Client: My target is a DUF302 domain-containing protein: MKTKNILLTTLMSSVLFIASQSAVAAPVNAFMTVASQQSFAETTQAIQEAATNNQMMVMGKIDQAKVMSMTGLKMEGAQSFLIGSPQSGKKLFSMFPAAGAVVPVRLYVWEQNHKTSIGWFNPAEQLTMISPKLQMPGKMLEKKIMNIAAQASRN

My starting design is an 83-residue minibinder: DDDDEENASKAADELFALERRYLALFKAVRAAGGDFGDLERSFRRDARRIMRKYGVPEDTRQLVIEMVLATLRAEADAYARRQ

How does it sit?

Consultant: Its first helix lies along the target's Met136 and Met140, with acidic side chains meeting target Lys139, Lys143 and Lys144. Its third helix covers target Lys91, Leu92, Phe96 and Pro137 and reaches Gln55. These structures and all the outcomes are computed, with nothing measured in a lab.

Client: Binder Ala11, Asp59 and Thr71 touch target Met136, Lys133 and Gln55, respectively. What about valine in place of Ala11, glutamine in place of Asp59 and serine in place of Thr71?

Consultant: That mutant ranks far worse than the start. Val11 still meets target Met136 and Gln59 hydrogen-bonds to target Lys133, but Ser71 only grazes the target. Lost packing there may matter, though the replacements cannot be judged separately.

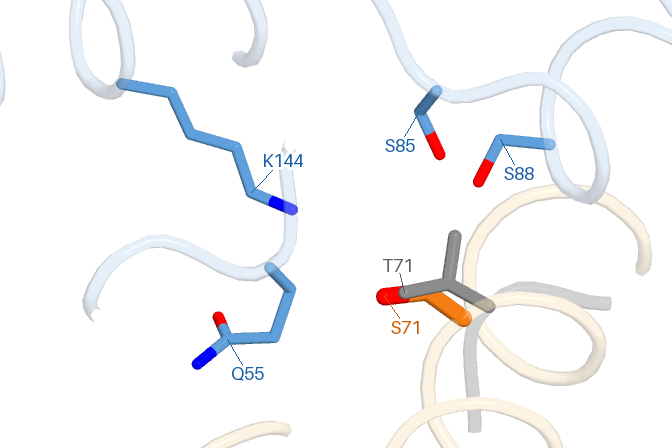
Serine in place of Thr71 near target Gln55, Ser88 and Lys144, with the old side chain gray, the new orange and target residues blue. The close-ups each come from a single predicted structure, whose polar contacts are dashed; the text counts only contacts that most of the models share.

Client: And proline in place of Leu15, which rests against target Met136 and Met140?

Consultant: The calculation strongly disfavors it, and the binder's placement becomes uncertain. Proline lacks a backbone amide hydrogen and probably disrupts the first helix.

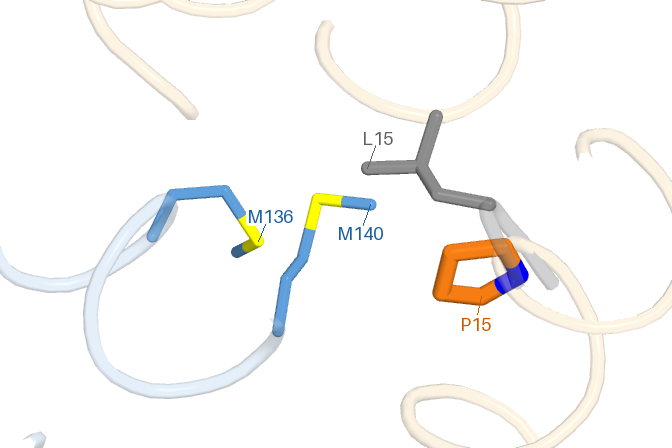
Proline in place of Leu15, laid onto the earlier pose beside target Met136 and Met140.

Client: Methionine in place of Ser9, which hydrogen-bonds to target Lys143?

Consultant: It ranks about the same, so the start remains the current lead. Met9 finds no lasting partner, suggesting that the hydrogen bond is dispensable.

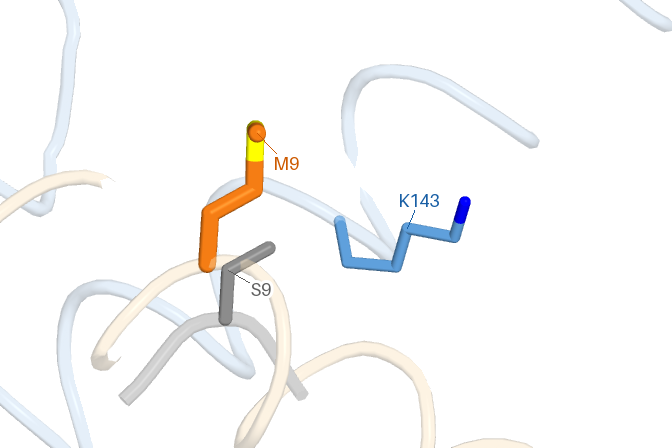
Methionine in place of Ser9, with target Lys143.

Client: Aspartate in place of Glu5, which forms a salt bridge with target Lys139?

Consultant: The modelled interface improves, making this the current lead. Asp5 keeps the bridge, binder Ala8 now touches that lysine, and binder Ser9 switches its hydrogen bond to it. The shorter acid may draw the lysine closer to the helix.

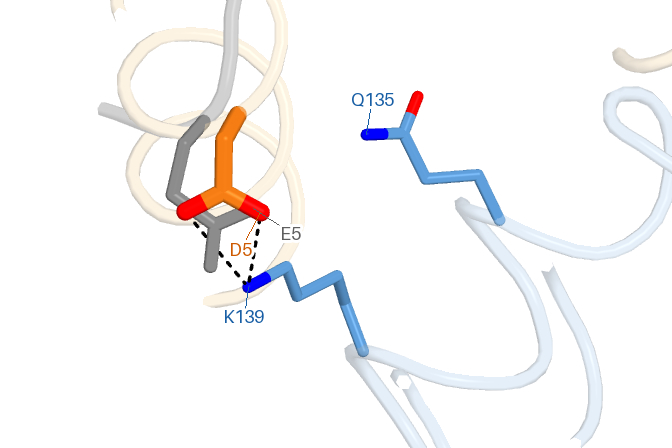
Aspartate in place of Glu5, with target Gln135 and Lys139.

Client: Tyrosine in place of Thr60, tryptophan in place of Leu63 and phenylalanine in place of Met67? On the target, the threonine touches Lys133, the leucine Lys91, Phe96 and Pro137, and the methionine Ser88, Leu92 and Pro137.

Consultant: The modelled interface deteriorates sharply. The rings reach additional target residues, including Pro132, Met95 and Leu134, but binder Ala8 and Ala12 lose contacts. The combined bulk may lever the first helix away.

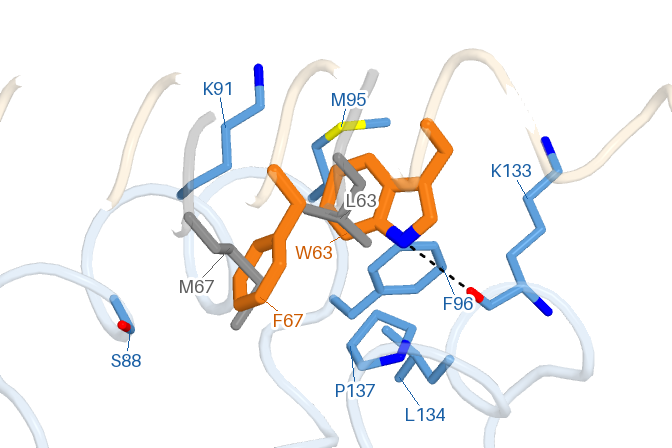
Tryptophan in place of Leu63 and phenylalanine in place of Met67, with target Lys91, Met95, Phe96 and Pro137.

Client: Aspartate in place of Glu19, the salt-bridge partner of target Lys144?

Consultant: This ranks far worse. The bridge disappears, and Asp19 merely brushes target Gln55. The charge is unchanged, so this position probably needs glutamate's reach.

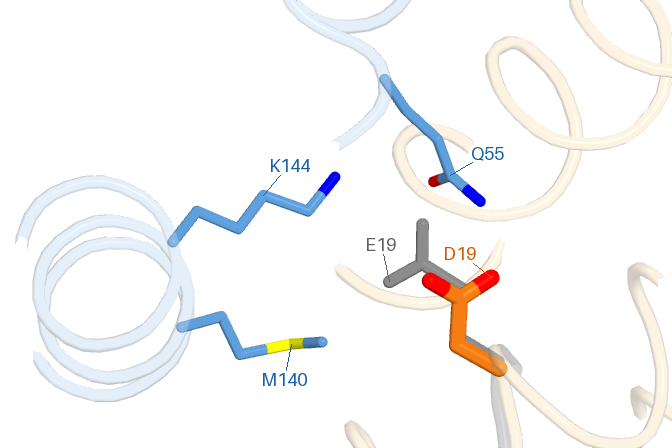
Aspartate in place of Glu19, with target Gln55, Met140 and Lys144.

Client: Aspartate in place of Ser9, asparagine in place of Phe16 and glutamate in place of Asp59? The serine hydrogen-bonds to target Lys139, the ring lies against target Lys144, and the acid pairs with target Lys133.

Consultant: The calculation strongly favors this mutant, and all three replacements enter the current lead. Asp9 forms a salt bridge with target Lys139, Asn16 hydrogen-bonds to the backbone of target Met140, and Glu59 lies against target Lys133. The new polar pairings plausibly help, but none can take the credit alone.

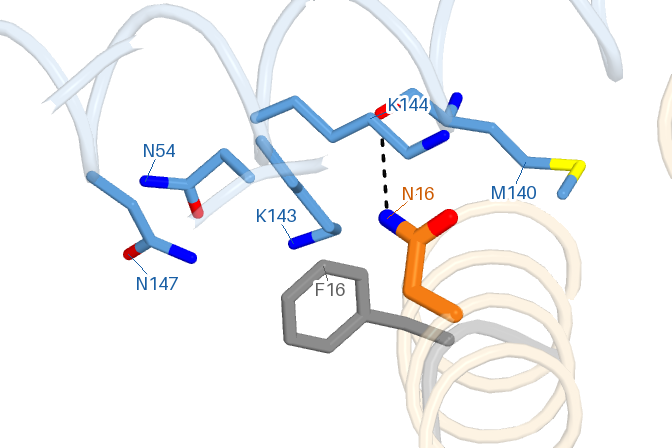
Asparagine in place of Phe16, with target Met140, Lys143 and Lys144.

Client: Valine in place of Leu15, which still meets target Met136 and Met140?

Consultant: It ranks better and is carried forward. Val15 keeps both contacts, while binder Ala8 and Met51 now reach target Met136. A smaller hydrophobic side chain may let its neighbors settle closer.

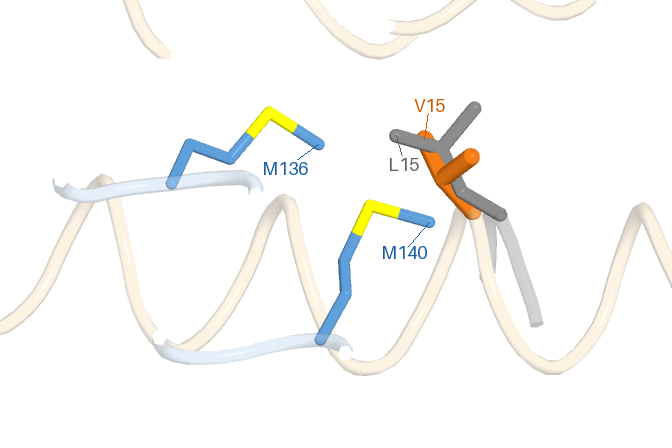
Valine in place of Leu15, with target Met136 and Met140.

Client: Serine in place of Asp1, glutamate in place of Asp5 and asparagine in place of Glu75? Asp1 has no regular partner, Asp5 pairs with target Lys139, and Glu75 touches target Gln55.

Consultant: The ranking hardly moves, so the current lead stays. Glu5 and Asn75 keep those partners, and Ser1 remains free. The contacts do not explain why restoring glutamate shows no cost in this combination.

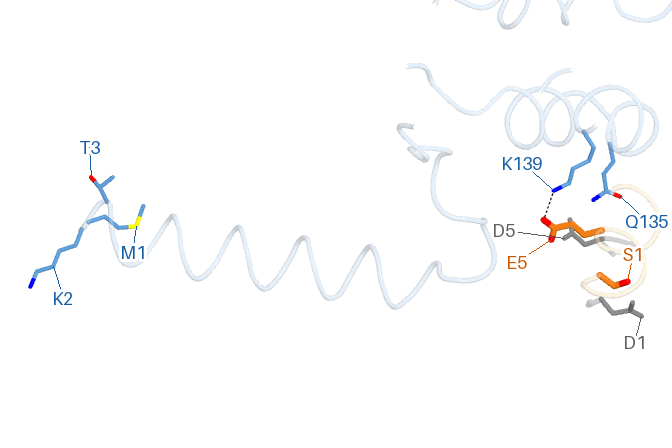
Glutamate in place of Asp5 and serine in place of Asp1, with target Lys2, Gln135 and Lys139.

Client: Leucine in place of Asn7, arginine in place of Glu19 and phenylalanine in place of Glu59? Asn7 has no stable target contact, while the acids pair with target Lys144 and Lys133.

Consultant: That is heavily disfavored, with no reliable placement of the binder. Both acids are gone, and arginine would face a like-charged lysine. That is a plausible cause, although the individual effects are unresolved.

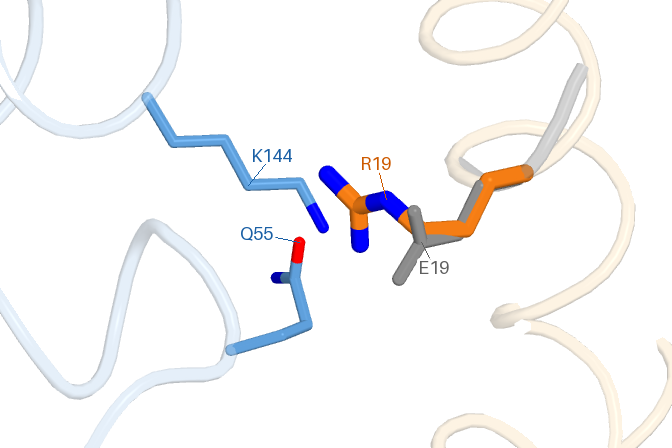
Arginine in place of Glu19, laid onto the earlier pose near target Gln55 and Lys144.

Client: Tryptophan in place of Ala12, which sits among target Lys139, Met140 and Lys143?

Consultant: It ranks far worse, and the prediction settles on no dependable arrangement. A space that suits a methyl group probably cannot hold an indole ring.

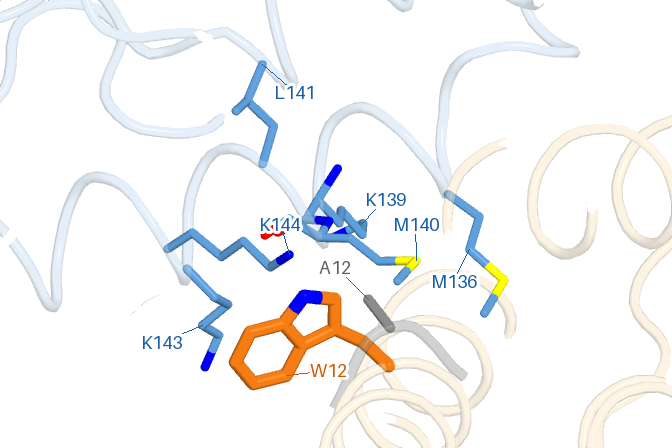
Tryptophan in place of Ala12, with target Lys139, Met140 and Lys143.

Client: Asparagine in place of Asp5, the partner of target Lys139?

Consultant: The calculation is indifferent, and Asp5 stays. Asn5 hydrogen-bonds to target Gln135 and Lys139, so a short, neutral polar group can apparently stand in for the charge.

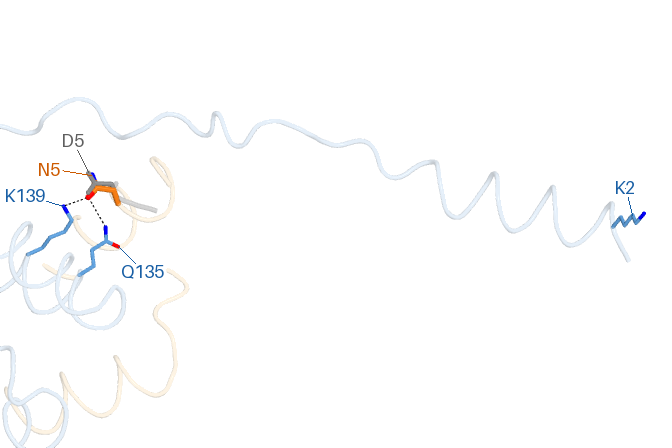
Asparagine in place of Asp5, with target Gln135 and Lys139.

Client: Alanine in place of Asp4, which only skims target Gln135?

Consultant: It ranks about level with the current lead and is not kept. Ala4 makes the same faint contact, so this side chain probably contributes little.

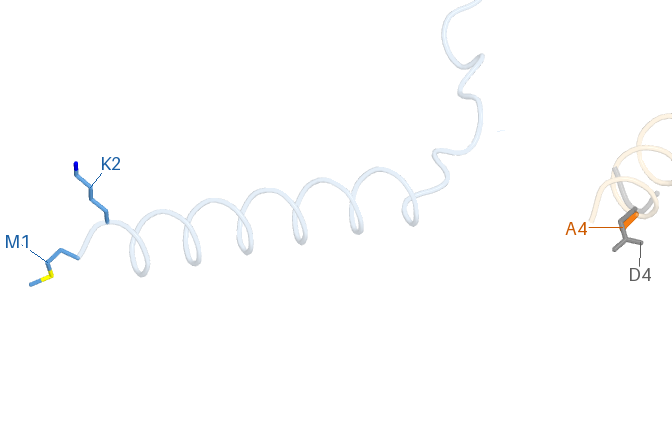
Alanine in place of Asp4, with target Met1 and Lys2.

Client: Glutamine in place of Leu63, now nestled against target Lys91, Met95 and Phe96?

Consultant: The modelled interface deteriorates. Of those partners Gln63 keeps only Met95, and binder Met67 loses target Leu92. A polar amide seems a poorer match for this largely hydrophobic patch.

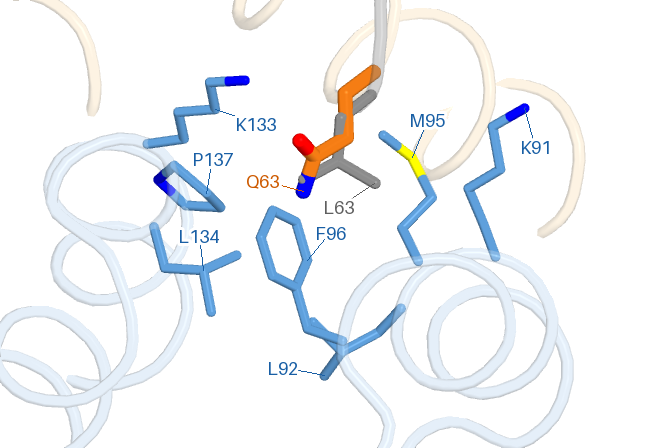
Glutamine in place of Leu63, with target Lys91, Leu92, Met95 and Phe96.

Client: Arginine in place of Asp1, which has no settled contact with the target?

Consultant: The ranking is essentially unchanged, and Asp1 stays. Arg1 finds no partner either, which probably explains why reversing the charge matters so little.

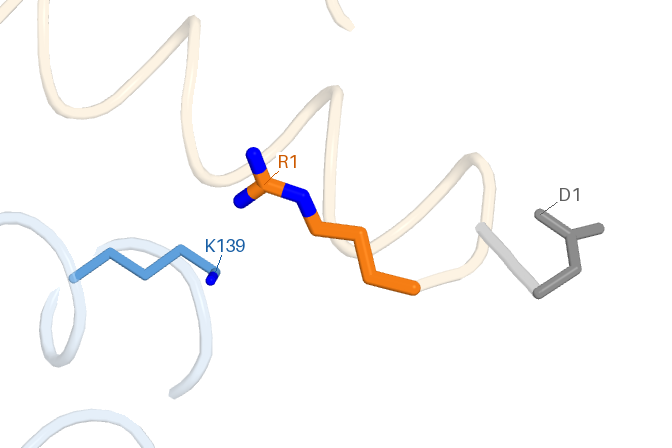
Arginine in place of Asp1, with target Lys139 and the old binder laid onto the new pose.

Client: Aspartate in place of Asn7, which lacks a consistent target partner?

Consultant: It is neither favored nor disfavored, so the current lead stands. Asp7 also stays clear of the target, apparently leaving the added charge nothing to pair with there.

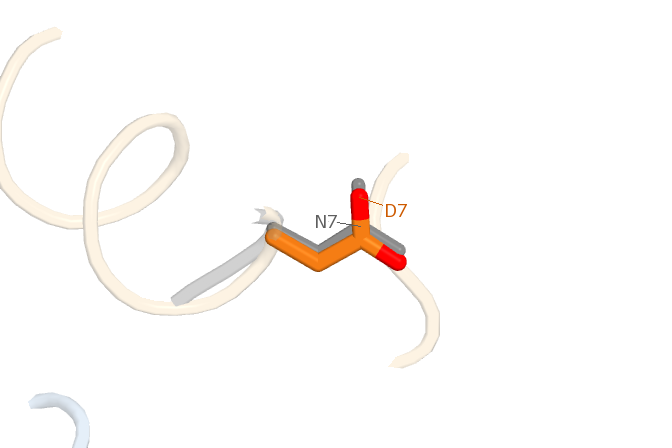
Aspartate in place of Asn7, with no target residue near enough to draw.

Client: Tryptophan in place of Val64, which touches target Met136, Pro137 and Met140?

Consultant: The modelled interface deteriorates greatly. Trp64 meets the same residues, but binder Ala8, Ala11 and Ala12 lose contacts. The ring may wedge the first helix away from the target.

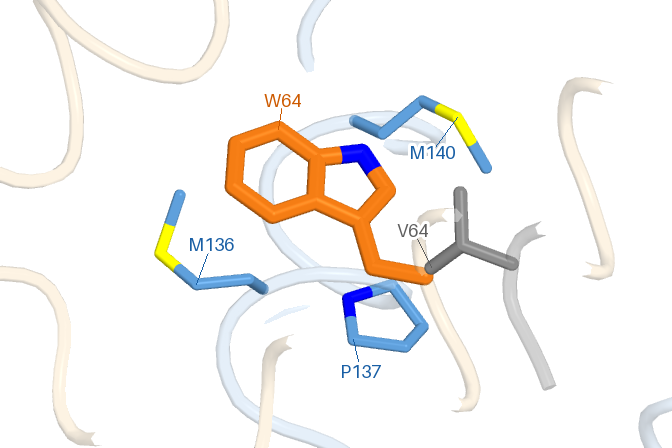
Tryptophan in place of Val64, with target Met136, Pro137 and Met140.

Client: Which design comes out best overall?

Consultant: The one with aspartate in place of both Glu5 and Ser9, valine in place of Leu15, asparagine in place of Phe16 and glutamate in place of Asp59: DDDDDENADKAADEVNALERRYLALFKAVRAAGGDFGDLERSFRRDARRIMRKYGVPEETRQLVIEMVLATLRAEADAYARRQ

It ranks far better than the start, and its interface is confidently predicted.

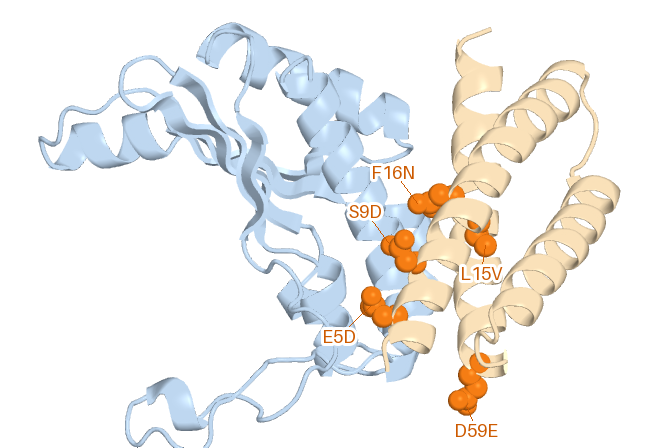
The final complex, with the target pale blue, the binder pale orange and side chains that differ from the start as orange spheres.

Client: So what does this target want from a binder?

Consultant: The predictions favor compact hydrophobic side chains against target Met136 and Met140, supplied by binder Ala12, Val15 and Val64. Binder Leu63 and Met67 cover the patch around target Leu92, Met95 and Phe96, where leucine is preferred to glutamine at position 63.

Around that core, they favor polar partners for the target's lysines: a long acid at binder position 19 for Lys144, and aspartate or asparagine at position 5 for Lys139. Binder Asp9, Asn16 and Glu59 are favored as a group, and in the final model they meet target Lys143, the Met140 backbone and Lys133. Binder positions 1, 4 and 7 appear tolerant.

The predictions argue against proline at binder position 15, tryptophan at 12 or 64, aromatics at 60, 63 and 67 together, and shortening the acid at 19.